Scientist: The target is the YciI-like protein from Pseudomonas chlororaphis: MLYAVHCFAEHFPNAFAEPRFGEHRAYWDASVCTLMSSQLFAADGVTLVGSFFVMRAQSLEQVRAFSLNDPFNKANLWKHIEVNPINVRVVNL

The starting antibody Fv, numbered sequentially along each chain, is: VH: EVKLEESGGGLVQAGGSMKLSCVASGFTLSNHYMNWVRQSPEKGLEWVAEILYKAVNYATHYAESVKGRFSISRDDSRSTVYLQMNNLRAEDTGIYYCTRESIDYGPAFDYWGQGTSVTVSS VL: DIVLTQSPASLAVSPGQRATISCRPSESLENFLGNYLNWFQQKPGQPPKLLIYAASKLHSGVPARFTGSGSGTDFSLNIHPMEEDDIAMYFCQQSYSEPATFGGGTKLEIK

Colleague: All structures and outcomes here are computed rather than measured, with each edit's effect inferred from how a model rates the predicted interface.

Scientist: What happens with heavy G106N in CDR-H3 and light N31L in CDR-L1?

Colleague: Predicted affinity falls sharply. Heavy Gly106 lies against the target's Ala65, Leu68 and Asn69, and light Asn31 brushes its Asn73. The variant has no reliable pose, so its contacts are unknown. A side chain at 106 may crowd the helix, or leucine may suit the polar Asn73 poorly.

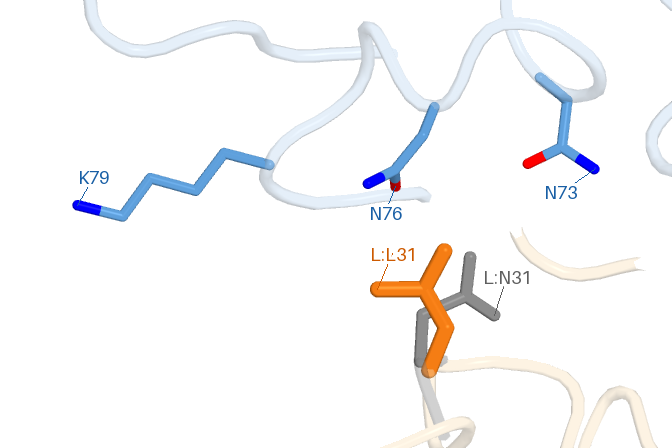
Light N31L, laid onto the earlier pose near target Asn73, Asn76 and Lys79, with the old side chain gray, the new one orange and target residues blue. These views use one predicted model apiece and draw its polar contacts as dashes; the discussion ignores those that don't recur across predictions.

Scientist: Back on the starting design, what about heavy P107I in CDR-H3 and light Y96E in CDR-L3?

Colleague: Predicted binding is about the same. Heavy Ile107 rests on the target's Leu68 as proline does, and adds a backbone hydrogen bond to Asn69. Light Glu96 gives up tyrosine's packing against target Asn76, and light Glu98 loses its salt bridge to Lys74. Gains and losses may cancel, and neither edit is kept.

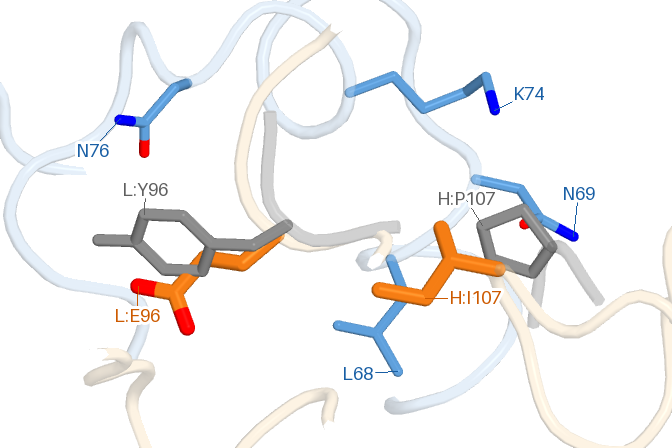
Heavy P107I and light Y96E with target Leu68, Asn69, Lys74 and Asn76.

Scientist: How about light F32G and Y36L, both in CDR-L1?

Colleague: That pair outperforms the start in silico and becomes the working design. Light Phe32 covers the target's Lys79, His80 and Ile81, whereas glycine only skims that strand. Light Leu36 keeps tyrosine's contact with target Leu68 but cannot hydrogen-bond to Asn73, which light Asn31 now does. Heavy Ser102 and His61 also gain hydrogen bonds, to target Asn69 and Arg20. Smaller side chains may let the loop settle better, though neither edit can be credited alone.

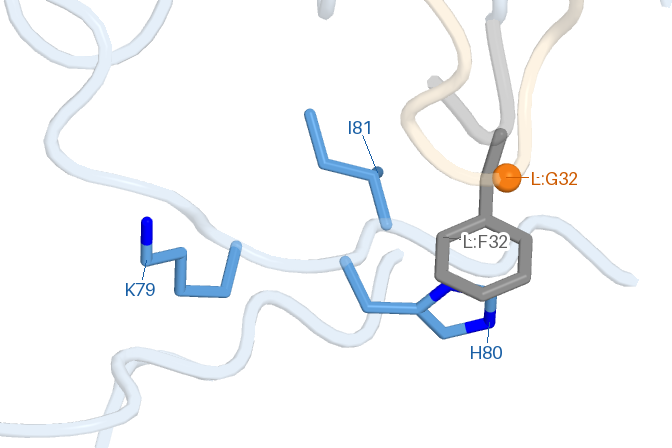
Light F32G beside target Lys79, His80 and Ile81.

Scientist: Next, heavy S102P in CDR-H3 with light L36M?

Colleague: Predicted affinity holds level, so the working design stays. Proline has no backbone NH to donate, and the bond from heavy 102 to target Asn69 disappears, as does light Asn31's to Asn73. Light Met36, hydrophobic like leucine, still sits on Leu68. Those hydrogen bonds seem dispensable here.

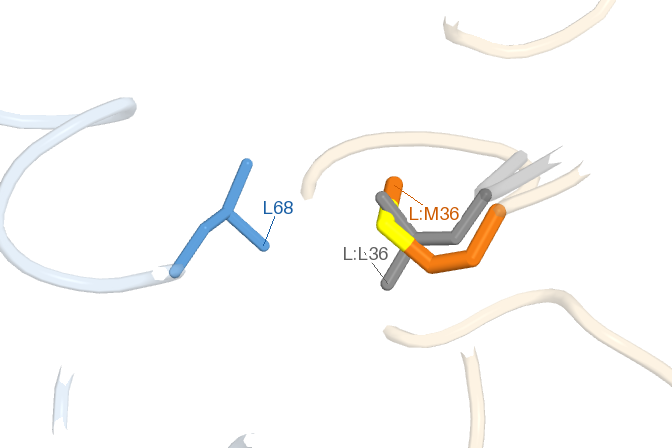
Light L36M next to target Leu68.

Scientist: And heavy G106S with light E98D in CDR-L3?

Colleague: This is a poorer predicted binder. Light Asp98 preserves glutamate's salt bridges to the target's Arg20 and Lys74, and the backbone bond to Lys74. Heavy Ser106 grazes only Leu68, while heavy Ser102 loses its bond to Asn69 and light Lys57 its salt bridge to target Glu61. I suspect the serine, since even a small side chain could displace a loop lying so near the helix.

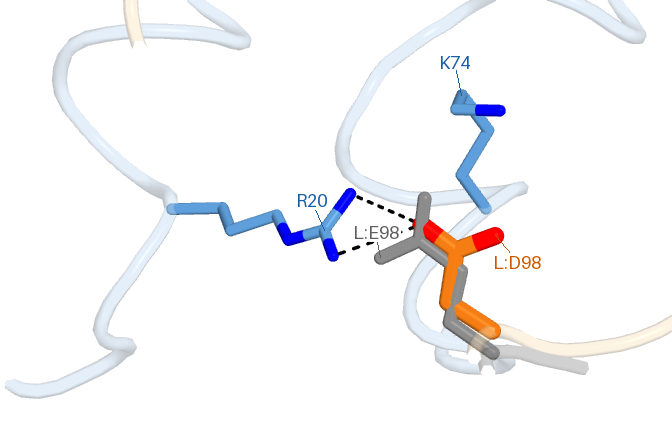
Light E98D with target Arg20 and Lys74.

Scientist: What do heavy L29F in CDR-H1 and heavy Y53N in CDR-H2 do?

Colleague: They are expected to hurt. Neither leucine nor phenylalanine at heavy 29 makes lasting contact with the target. Heavy Tyr53 lightly touches the target's Tyr27, which asparagine does not, and heavy Tyr33 loses its hydrogen bond to the Asn69 backbone. Either edit might shift the loops around Tyr33.

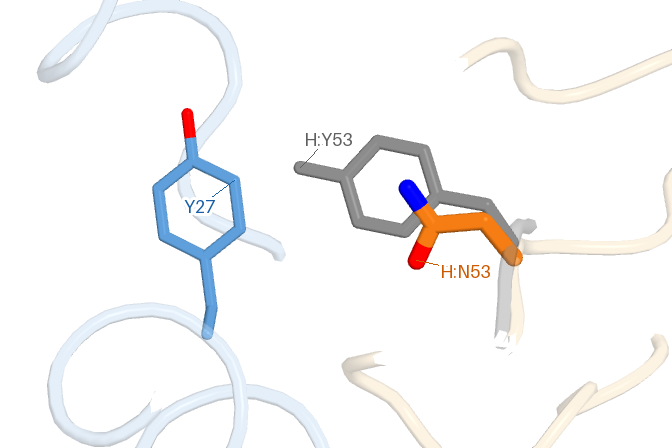
Heavy Y53N near target Tyr27.

Scientist: Suppose the edits are heavy Y53I and light G32P.

Colleague: That variant is predicted to bind far more weakly. Heavy Ile53 loses the touch on target Tyr27. Light Pro32 packs against His80 and Ile81 more than glycine does, but light Asn31 loses a backbone-to-backbone hydrogen bond with Ile81, and light Leu33 leaves Val83. The Lys57 salt bridge goes too. Proline's rigid ring plausibly keeps CDR-L1 from pairing with the target's strand.

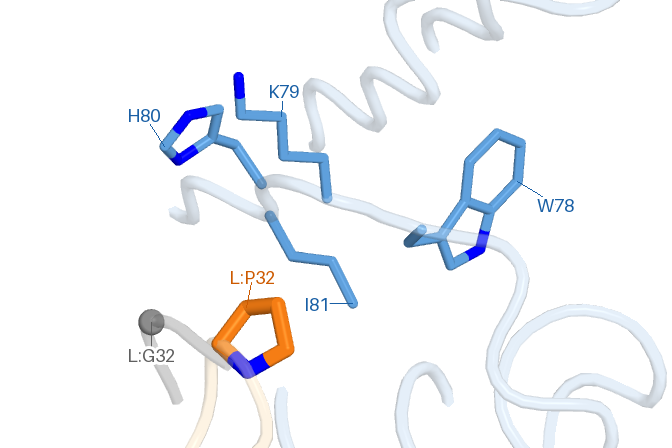
Light G32P beside target Trp78, Lys79, His80 and Ile81.

Scientist: What comes of heavy D104G in CDR-H3 with light Y96Q?

Colleague: Predicted affinity falls a long way. Heavy 104 only grazes target Ala65 as either residue. Light Gln96 keeps tyrosine's hydrogen bond to Asn76 without its packing. Elsewhere in the light chain, Asn31 loses its bond to target Asn73, Lys57 its salt bridge to Glu61, and Glu98 its packing on Lys74. Glycine may loosen CDR-H3, but the contacts don't clearly explain so large a drop.

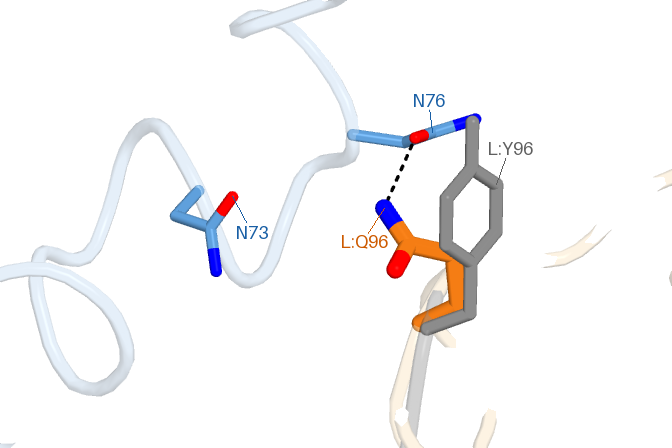
Light Y96Q with target Asn73 and Asn76.

Scientist: And heavy Y33P in CDR-H1 with light Y96F?

Colleague: The pair underperforms in silico. Heavy Tyr33 nestles against the target's Tyr27 and Lys74 and hydrogen-bonds to the Asn69 backbone, while proline just reaches Lys74. Light Phe96 still packs against Asn76 but lacks the hydroxyl to bond with it. Light Glu98 also loses its Lys74 salt bridge, and a new one from heavy Glu50 to target Arg20 apparently cannot compensate.

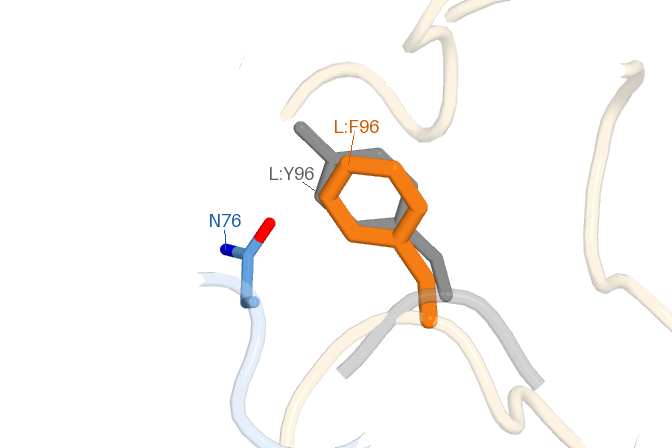
Light Y96F next to target Asn76.

Scientist: What about heavy A55K in CDR-H2, heavy D104E and light G32F together?

Colleague: Predicted affinity falls. Heavy Lys55 reaches target Ala30 better than alanine does, and heavy Glu104, like aspartate, hardly meets Ala65. Light Phe32 packs against Lys79 and His80, but light Asn31 loses its backbone bond to Ile81 and light Leu33 its contact with Val83. Proline at 32 comes with the same losses, which suggests that glycine helps its neighbours reach the strand.

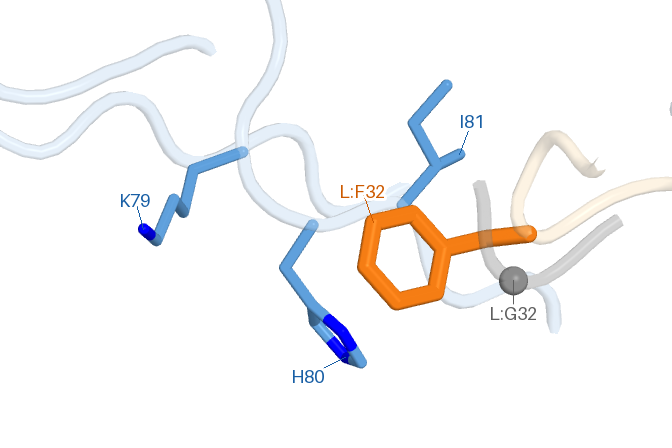
Light G32F beside target Lys79, His80 and Ile81.

Scientist: How do light Y96K and E98D fare together?

Colleague: They are predicted to bind more tightly, and both join the working design. Light Lys96 keeps the hydrogen bond to target Asn76 without tyrosine's packing, and the shorter Asp98 keeps glutamate's hold on Arg20 and Lys74. No new contact explains the gain, and neither edit is isolated. It does strengthen the suspicion that serine at heavy 106 causes the earlier decline with E98D.

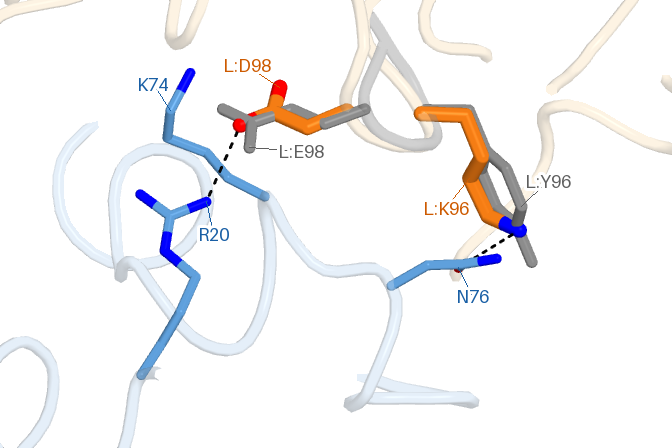
Light E98D and Y96K with target Arg20, Lys74 and Asn76.

Scientist: From there, light L33I in CDR-L1 with light H59A in CDR-L2?

Colleague: There is no real change in predicted binding. Light Leu33 lies across the target's Arg64, Leu68, Ile81 and Val83, a largely hydrophobic patch where helix meets strand. Isoleucine covers these and adds Glu82, though light Asn31 loses its Asn73 bond. Light 59 stays clear of the target either way. Neither edit is adopted.

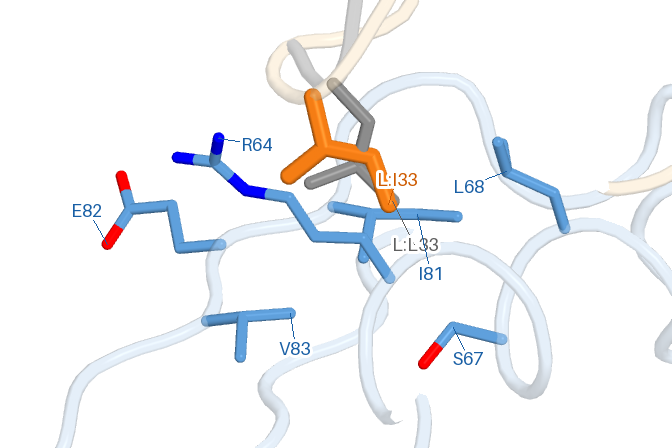
Light L33I among target Arg64, Ser67, Leu68, Ile81, Glu82 and Val83.

Scientist: And light L33I with light E30K, also in CDR-L1?

Colleague: It performs about as well as the working design in silico, and is not kept. Light Ile33 again adds target Glu82 to leucine's contacts. Light 30 has no stable partner on the target as glutamate or lysine, which may be why reversing its charge matters little.

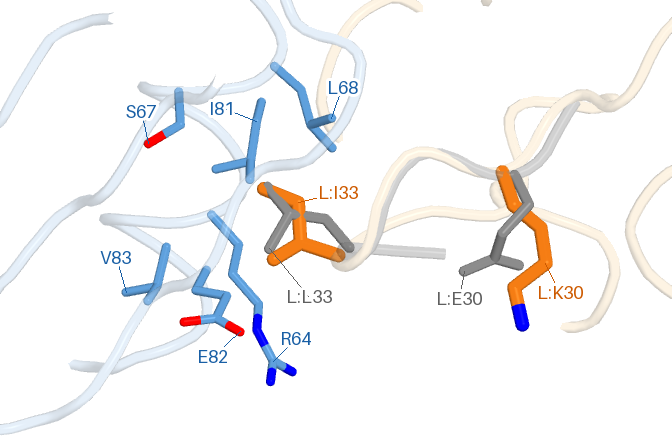
Light L33I and E30K, with target Arg64, Ser67, Leu68, Ile81, Glu82 and Val83.

Scientist: What if light L33I comes with heavy Y53S?

Colleague: Predicted affinity is essentially unchanged, and the working design stands. Heavy Ser53 gives up tyrosine's packing against target Tyr27, while light Ile33 gains Glu82 but misses Val83. The Tyr53 ring thus looks optional, so losing it may not explain the earlier declines with asparagine and isoleucine there.

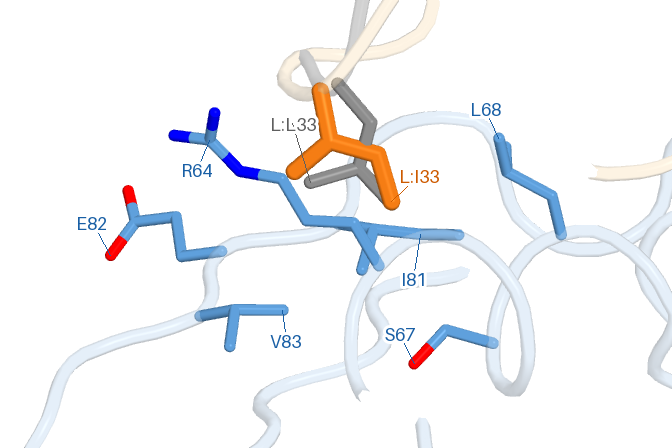
Light L33I near target Arg64, Ser67, Leu68, Ile81, Glu82 and Val83.

Scientist: How about heavy N57V in CDR-H2 with light L36Y?

Colleague: These make a poorer predicted binder. Heavy Asn57 brushes the target's Ala26, and valine loses that touch. Light Tyr36 packs against Leu68 as leucine does, without recovering its original hydrogen bond to Asn73. The ring may be too bulky here, but the contacts don't show which edit is responsible.

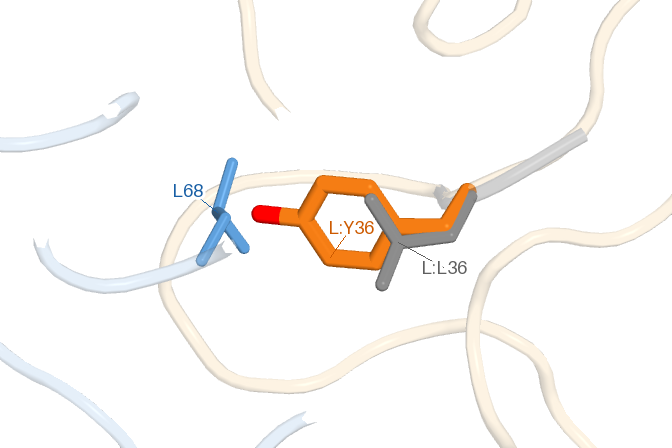
Light L36Y next to target Leu68.

Scientist: And heavy G106A with light L33V?

Colleague: That is expected to hurt a great deal. Heavy Ala106 retains only a slight contact with target Leu68, heavy Ser102 loses its Asn69 bond, and heavy Tyr33 comes off Tyr27. The shorter light Val33 no longer reaches Val83. Asparagine, serine and alanine at heavy 106 all accompany declines, so glycine probably matters, although each comes with another edit.

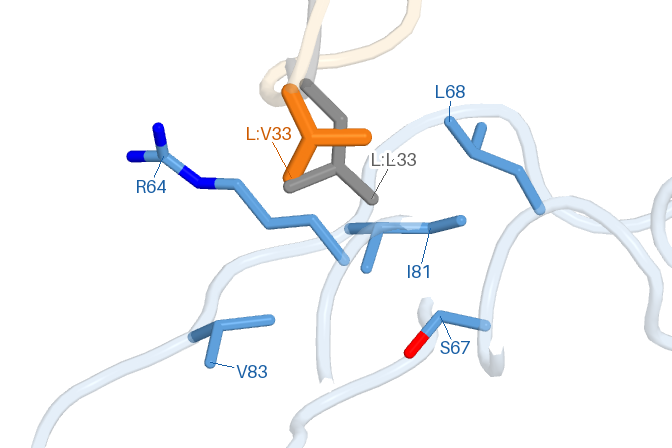
Light L33V among target Arg64, Ser67, Leu68, Ile81 and Val83.

Scientist: What about heavy E101T and A108V, both in CDR-H3, with light L33I?

Colleague: Predicted affinity rises, and all three are kept. Heavy Thr101 gives up glutamate's salt bridge to target Lys74 and just grazes Asn69, against which heavy Tyr33 now packs. Heavy 108 stays off the target as alanine or valine, and light Ile33 adds Glu82. Since L33I brings no gain in its other pairings, the heavy edits may be responsible. Lys74 still pairs with heavy Glu50 and light Asp98, so perhaps another acid is unnecessary.

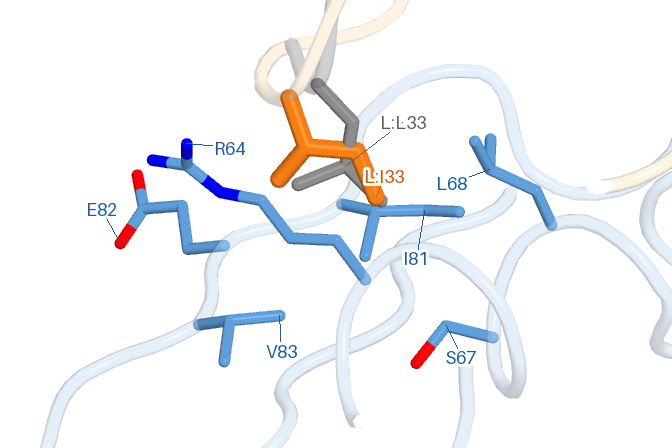
Light L33I with target Arg64, Ser67, Leu68, Ile81, Glu82 and Val83.

Scientist: Which design is best overall?

Colleague: That one, carrying heavy E101T and A108V with light F32G, L33I, Y36L, Y96K and E98D. It has a confidently modelled interface and far outperforms the start in silico: VH: EVKLEESGGGLVQAGGSMKLSCVASGFTLSNHYMNWVRQSPEKGLEWVAEILYKAVNYATHYAESVKGRFSISRDDSRSTVYLQMNNLRAEDTGIYYCTRTSIDYGPVFDYWGQGTSVTVSS VL: DIVLTQSPASLAVSPGQRATISCRPSESLENGIGNLLNWFQQKPGQPPKLLIYAASKLHSGVPARFTGSGSGTDFSLNIHPMEEDDIAMYFCQQSKSDPATFGGGTKLEIK

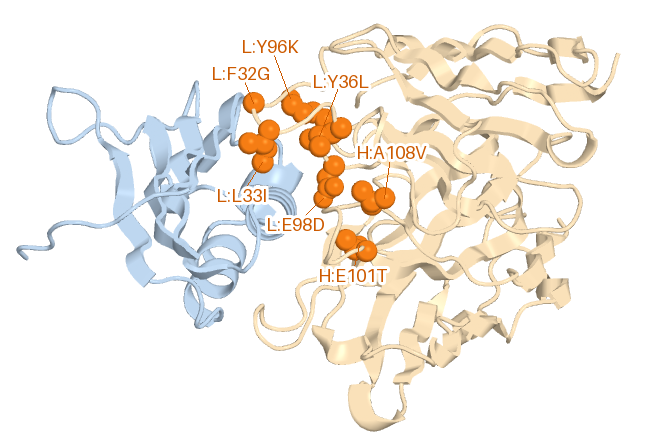
The final complex, with the target pale blue, the binder pale orange and side chains that differ from the start as orange spheres.

Scientist: So what does this target want from a binder?

Colleague: The predictions favor acidic partners for its Arg20 and Lys74, supplied by light Asp98 and heavy Glu50. They favor aliphatic side chains around its Leu68, as at light 33 and 36 and heavy 107, with light 33 long enough to span to the strand at Ile81 and Val83. Heavy Tyr33 offers a ring for target Tyr27 and Lys74 and a hydrogen bond to Asn69, while heavy Val56, Ala59 and His61 gather around Glu23. Light Lys96 gives target Asn76 a hydrogen-bond donor.

They also favor glycine at heavy 106, close to the helix, and at light 32, where it seems to let light Asn31 pair with the target's backbone. They argue against any side chain at heavy 106, bulk or rigidity at light 32, and proline at heavy 33. Because the edits come in groups, these preferences remain inferences.